The target was a META domain-containing protein from Rhodobacterales.

Target sequence: MPRLTACCLASLLLTACQGDETISGYANGVWTLTEMDGGPAPAQVILDVTEQGRISGHSPCNRYSGSQNVPYPWFETGPLSVTRMACPELEAETRYLALLHSMTLAEATGDVLILSNEAGEELIFARQLAD

Starting minibinder sequence: SRKEKFLRTYRRARRKVRRKALRVRKKLGYGKPTRRFRKEFRRAIEYASDALKYADKDMEKAEKYLKKFVKFAN

Backbone model:
């Protein structure tokens, strides 16, 4: 029996029966950044929240990943692991990753995801259609 | 213009909702929000999304959704 077993078996497993309480349970999918700093986003910035406890994606130059274990609508990444490729958009990438790591609140609908923080900074994403 | 006033009201309401949600987060000490809070928050965000969706199509409908969103923000 896996460690995350059915909740109806024992009292110490009750919390393991709860569904995905994190952003991946409420905004599951792949998201494309459409707005950053109140203006247009850099091209091809992706946030992937398809796995519980994890975020990942592509910034302008690199791929990134980190943990995300707080319950929705809270948002919080752990340290971001980032590949080390240089490209002309590295300055925009640095800004995006810094903003992403600073986000504390998620607002999700079926088609739009907004990350924001106490300072009022925002990242706005559109759901990426399959294909 | 009517659309500019709409957008100012929208942005103000979003700031209020963000502040309200983050105050709840602090009060809970990063604990799990209640099911009621999540449901009400999701509904409010859907009103905000619908308000923007109709802002370029049907301003009367957009303003109806915005009013509902503002009600949650207050």
């Amino acid at each position: 029996m896996p460690r995350l077993t059915a909740c109806c078996l024992a009292s110490l497993l009750l919390t393991a029966c709860q569904g995905d309480e994190t952003i991946s349970g409420y905004a599951n999918g792949v998201w494309t950044l459409t707005e950053m700093d109140g203006g247009p986003a850099p091209a091809q910035v992706i946030l992937d929240v398809t796995e519980q406890g994890r975020i990942s994606g592509h910034s302008p130059c690199n791929r990134y990943s980190g943990s995300q274990n707080v319950p929705y609508p809270w948002f919080e990444t752990g340290p971001l692991s980032v590949t080390r490729m240089a490209c002309p958009e590295l300055e925009a990438e640095t800004r995006y990753l810094a903003l992403l790591h600073s986000m504390t609140l998620a607002e999700a609908t079926g088609d739009v995801l907004i990350l924001s923080n106490e300072a009022g900074e925002e990242l706005i994403f559109a759901r990426q259609l399959a294909d | 213009s009517r659309k500019e006033k709409f957008l100012r009201t929208y942005r103000r309401a979003r700031r209020k909702v963000r502040r309200k949600a983050l105050r709840v987060r602090k009060k809970l000490g990063y604990g799990k929000p209640t099911r009621r809070f999540r449901k009400e928050f999701r509904r409010a965000i859907e009103y905000a999304s619908d308000a923007l969706k109709y802002a370029d199509k049907d301003m009367e409908k957009a303003e109806k959704y915005l009013k509902k969103f503002v009600k949650f923000a207050n």

All structures and binding outcomes described here were predicted by computation rather than measured.

The first step was L28I+I45V, and the computed result was essentially unaltered binding. Both edits exchanged one aliphatic side chain for another. In the binder's first helix, I28 only grazed the target's W74, as L28 had. In its second helix, V45 rested against the target's E107, much like the longer I45. The starting design remained the baseline, the best design so far, on which each step was built.

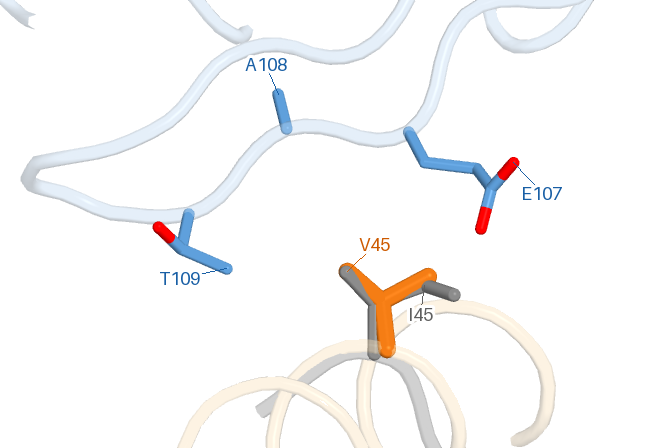
I45V near the target's E107, A108 and T109, with the old side chain in gray, the new one in orange and target residues in blue. Only one of the repeated predictions is pictured each time, with dashes for its possible hydrogen bonds; the text follows the consensus of the predictions, so the two can differ.

Binding was next evaluated for F41Y, which helped it in the prediction. F41, in the binder's second helix, had lain against the target's P73, L105 and E107. Tyrosine gave up L105 but kept the others and formed a hydrogen bond to the backbone of target A106. The gain probably came from adding a hydroxyl that could reach a polar backbone group while retaining the aromatic ring. F41Y entered the baseline.

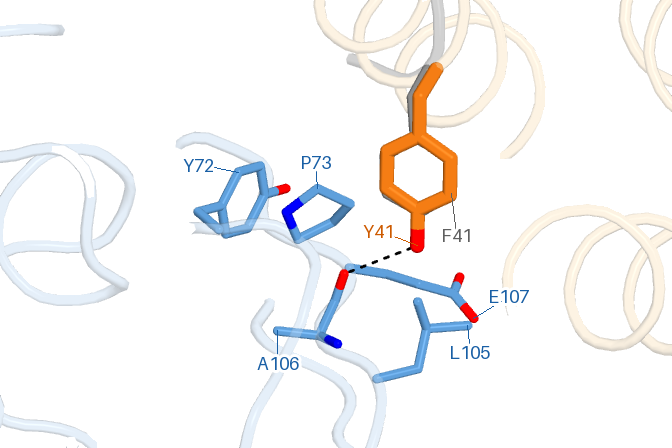
F41Y with the target's P73, L105, A106 and E107.

The predicted outcome of R18K for engagement of the target was a loss. From the binder's first helix, R18 had touched the target's L105 and G120 and hydrogen-bonded to the backbone of N117. Lysine kept L105 and found a salt bridge with target E122, but let go of G120 and N117. Positive charge alone was apparently not enough, and arginine's longer reach and broad hydrogen-bonding tip may have mattered. The baseline kept R18.

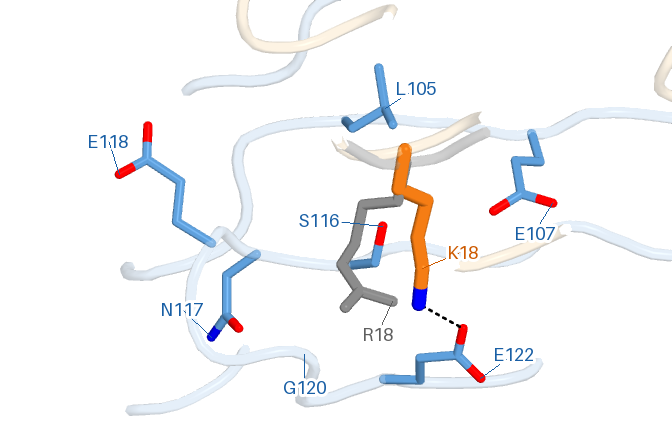
R18K with the target's L105, N117, G120 and E122.

For S1G+A21L, the modelled verdict on binding was strongly unfavorable. Binder position 1 made no lasting contact with the target in either form. A21, in the first helix, had sat against the target's L105, and leucine touched W74 as well. Meanwhile, binder R25 lost its links to the target's E76 and F75 backbone. A larger side chain may have crowded a close fit, although A21L was not tested alone. Neither edit was kept.

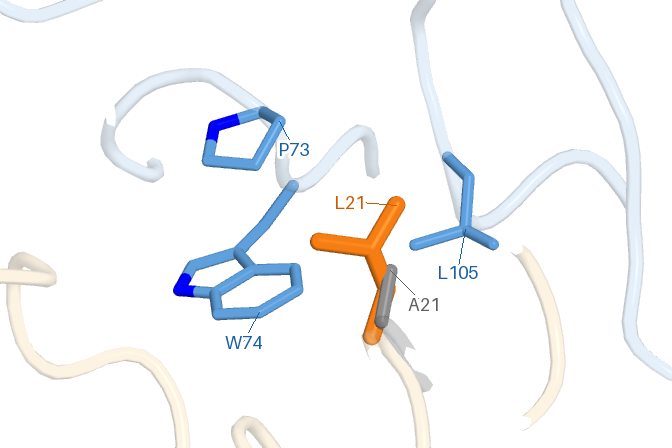
A21L with the target's P73, W74 and L105.

Set against the baseline, the K26L+L28F variant was predicted to bind far more weakly. Binder K26, in the first helix, had formed a salt bridge with the target's E118, which uncharged leucine could not replace. F28, despite its size, lost even the faint touch that L28 had made with target W74. The pair thus added hydrophobic surface that found no steady partner. The blame could not be divided between the edits, and both were dropped.

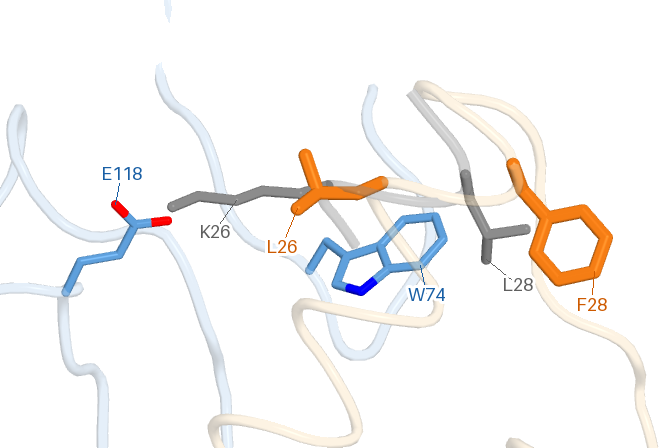
K26L+L28F with the target's W74 and E118.

Computed binding for R38H came out about the same. R38, in the binder's second helix, had made a salt bridge with the target's E21 and hydrogen bonds to Y26 and the Y72 backbone. Histidine lost the salt bridge and the backbone bond, but still bonded to target Y26 and lay against both tyrosines. Its ring perhaps made up for what was lost, suggesting that this salt bridge was dispensable. R38 stayed in the baseline.

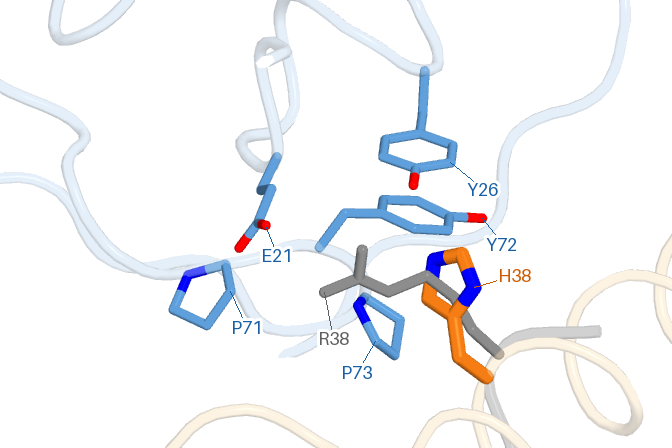
R38H with the target's E21, Y26 and Y72.

When binding was evaluated for R18E, the edit was predicted to hurt it badly. Glutamate still touched the target's L105, but lost arginine's hydrogen bond to the N117 backbone and placed a negative charge near E107 and E122. Binder R14 also lost its salt bridge with target E107. Repulsion within this acidic patch would explain why glutamate fared even worse than lysine had. The edit was discarded.

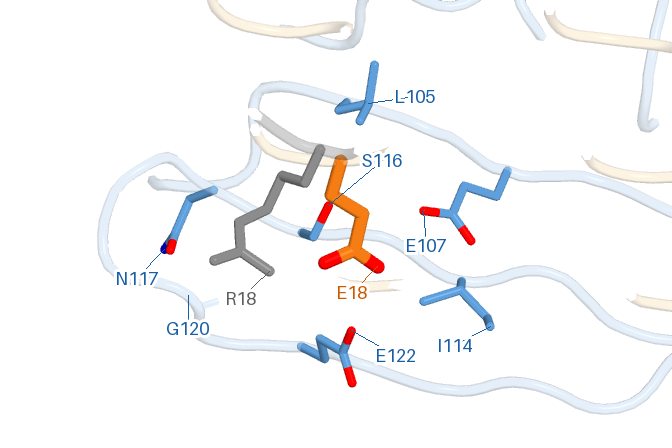
R18E with the target's L105, E107, N117 and E122.

The expected effect of R25M on target engagement was little or no change. R25, in the binder's first helix, had lain along the target's W74, formed a salt bridge with E76 and bonded to the backbones of F75 and T104. Methionine made none of those polar links, yet leaned on W74 and T104. Covering the tryptophan with a long side chain therefore seemed more important than carrying a charge. The baseline retained R25.

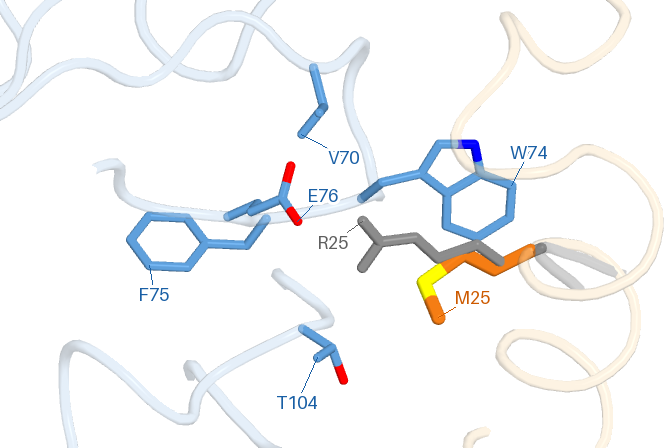
R25M with the target's W74, F75, E76 and T104.

Looking at Y41K, the predicted binding verdict was heavily unfavorable. Binder Y41 had nestled against the target's P73 and E107 while bonding to the A106 backbone. With lysine, the complex could not be modelled reliably, so there were no new contacts to interpret. Since both phenylalanine and tyrosine had been accommodated, the site probably needed a flat ring, which a flexible cation could not replace even beside a glutamate. Y41 was retained.

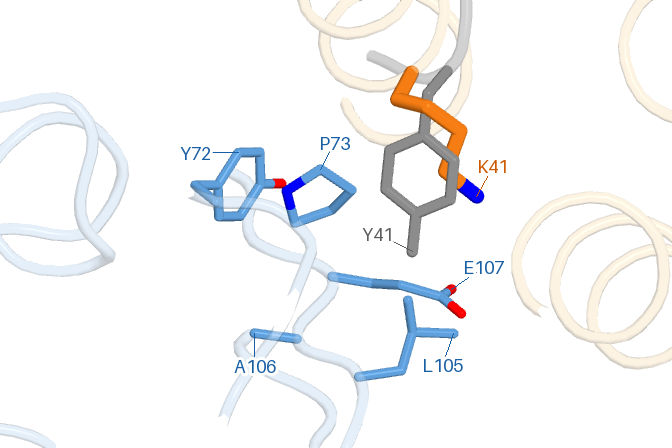
Y41K with the target's P73, A106 and E107.

Compared with the baseline, the F37S variant was expected to bind much more weakly. F37, a turn before Y41 in the binder's second helix, had pressed against the target's P73 and W74. The serine variant yielded no trustworthy bound arrangement. Proline and tryptophan rings make good partners for an aromatic side chain, and a small polar one probably left them uncovered, though it might also have destabilized the binder itself. F37 stayed.

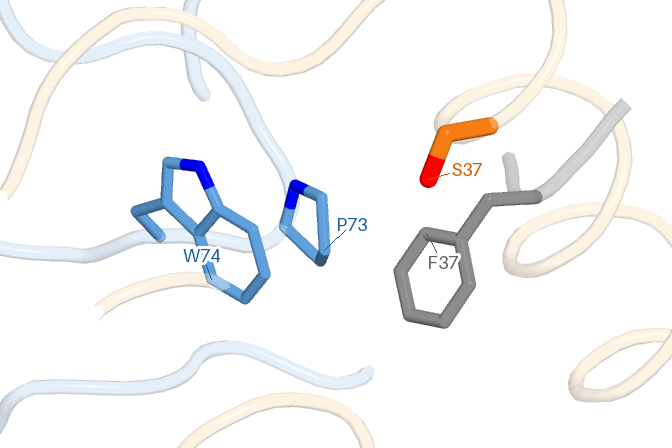
F37S with the target's P73 and W74.

The computation for L22Y+I45M gave tighter binding. In the binder's first helix, L22 had touched the target's T104 and E118. Tyrosine spread across L105, N117 and E118, and hydrogen-bonded to T104 and the S116 backbone. In the second helix, M45 kept isoleucine's contact with target E107 and extended to A108. Both longer side chains plausibly filled out the interface, even though binder K26 lost its salt bridge with target E118. Neither edit could be credited alone, and both joined the baseline.

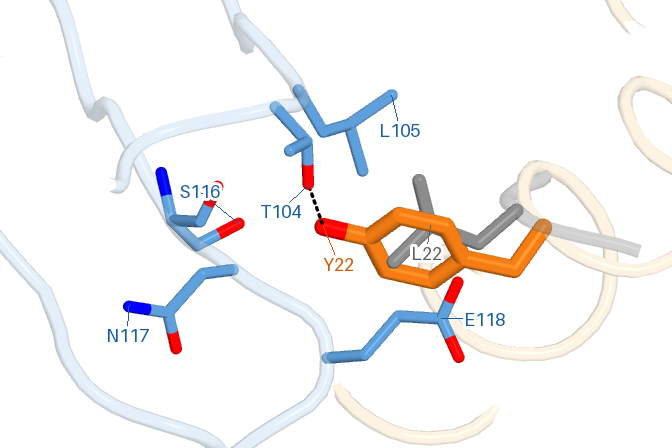
L22Y with the target's T104, L105, S116, N117 and E118.

Binding was then assessed for S49G, which improved it in the model. S49, farther along the binder's second helix, had rested against the target's T109, whereas glycine scarcely reached it. Removing the side chain may have let the helix settle more comfortably, but glycine usually destabilizes helices and the contacts did not explain the gain. S49G was carried forward.

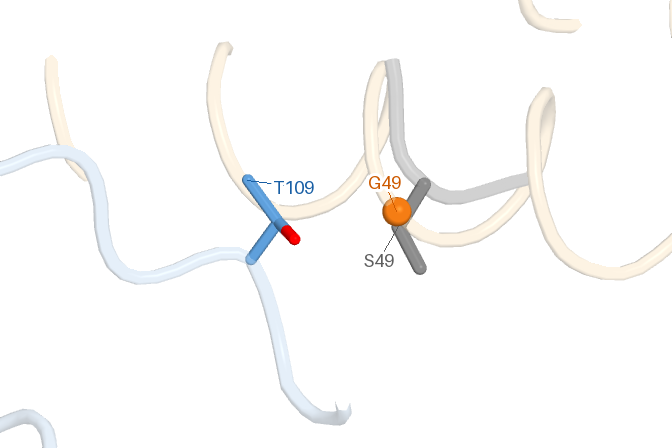
S49G with the target's T109.

For R18K+M45Y, the predicted outcome was a large loss of target engagement. Binder R18 had by now been hydrogen-bonding to the target's S116 as well as the N117 backbone. Lysine gave up both and again paired with E122. Binder Y45 gained a hydrogen bond to target E107 and still touched T109, but lost methionine's contact with A108. Because R18K had been unfavorable by itself, it probably contributed here, while the tyrosine's share remained uncertain. Neither edit was adopted.

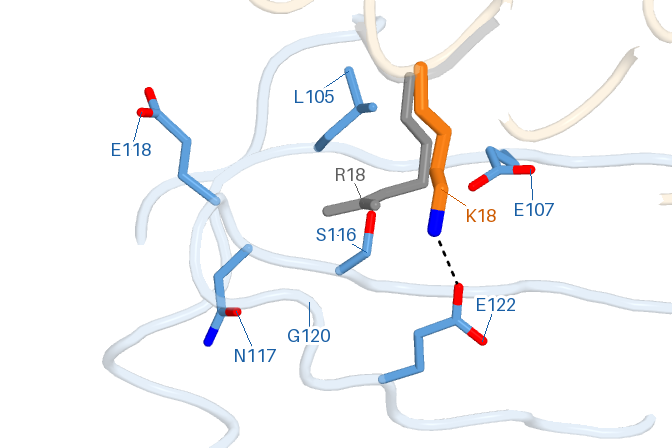
R18K with the target's S116, N117 and E122.

The modelled binding verdict on E60D was neutral. This position lay in the binder's third helix, where neither glutamate nor aspartate made sustained contact with the target. Shortening a side chain away from the interface while preserving its charge would be expected to matter little. The baseline was unchanged.

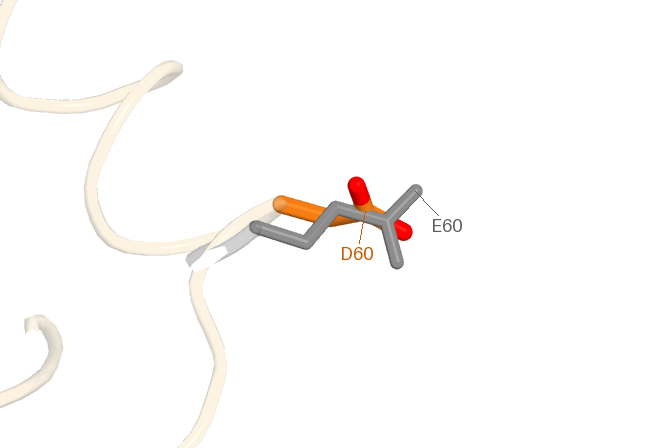
E60D, with no target residue near enough to be drawn.

The T34S+K67R variant and the baseline were predicted to bind about equally well. Both edits were conservative, one in the binder's second helix and one in its third, and neither position engaged the target steadily before or after. Elsewhere, binder Y30 gained contacts with the target's V70, W74 and E76, while binder R25 lost its polar links to E76 and T104, with no clear net effect. These edits were left behind.

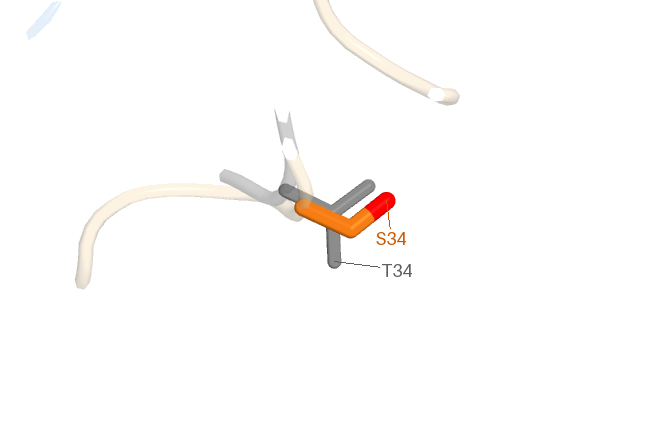
T34S, with no target residue within drawing range.

Computed for P33G+R42A, binding was tighter. P33, near the start of the binder's second helix, had touched the target's P71, P73 and W74, and glycine gave up those contacts. A42 still met target Y26, as R42 had. Elsewhere, the backbone of binder A21 gained a hydrogen bond to target W74, binder Y30 reached V70, and binder R25 switched its salt bridge from E76 to E118. Replacing a rigid proline and a bulky arginine may have allowed the binder to reseat itself, but their separate effects were unknown. Both edits entered the baseline.

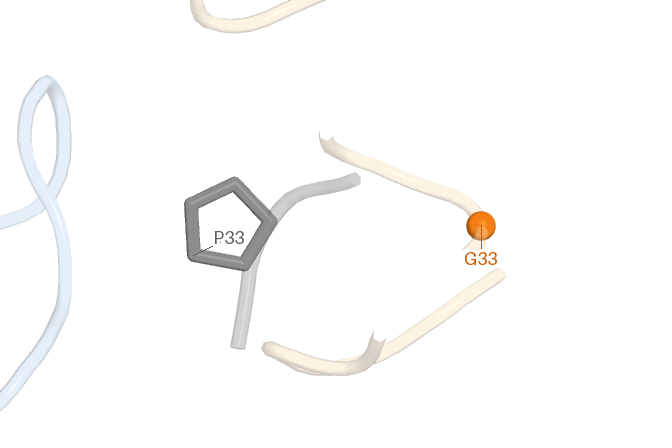
P33G, with the old binder laid onto the new pose and no target residue close enough to be drawn.

The best design overall carried L22Y+P33G+F41Y+R42A+I45M+S49G. It was predicted to bind far better than the starting design, with a confidently modelled interface.

Final sequence: SRKEKFLRTYRRARRKVRRKAYRVRKKLGYGKGTRRFRKEYARAMEYAGDALKYADKDMEKAEKYLKKFVKFAN

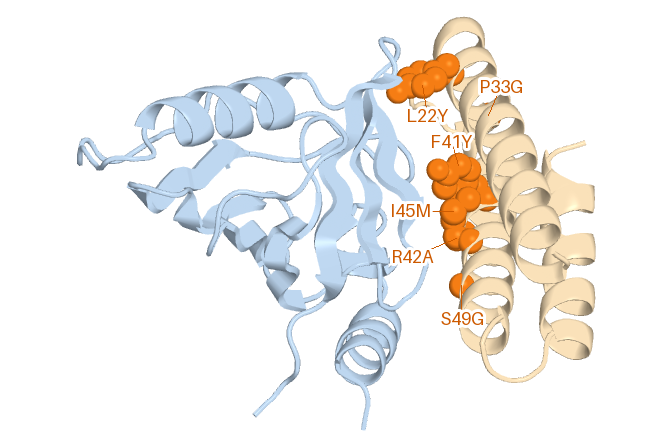
The whole final complex, with the target in pale blue, the binder in pale orange and side chains that differ from the start as orange spheres.

The predictions favored a binder that covered the target's P71 to W74 loop and the neighboring strand from T104 to E107. Aromatic rings at binder positions 37 and 41 appeared central, with phenylalanine against target W74 and tyrosine bonding to the A106 backbone. The target's acidic E107 and E122 were met by binder R14, with R18 beside it reaching S116 and N117. Tyrosine at binder position 22 and methionine at 45 were favored as a pair, as were glycine at 33 and alanine at 42, while glycine at 49 helped on its own. Binder position 25 accepted arginine or methionine along target W74, and position 38 accepted arginine or histidine.

The predictions argued against serine at binder position 37, lysine at 41, and lysine or especially glutamate at 18. With less certainty, because the edits came in pairs, they also discouraged leucine in place of the small A21, hydrophobic replacement of K26 together with a bulkier residue at 28, and tyrosine at 45.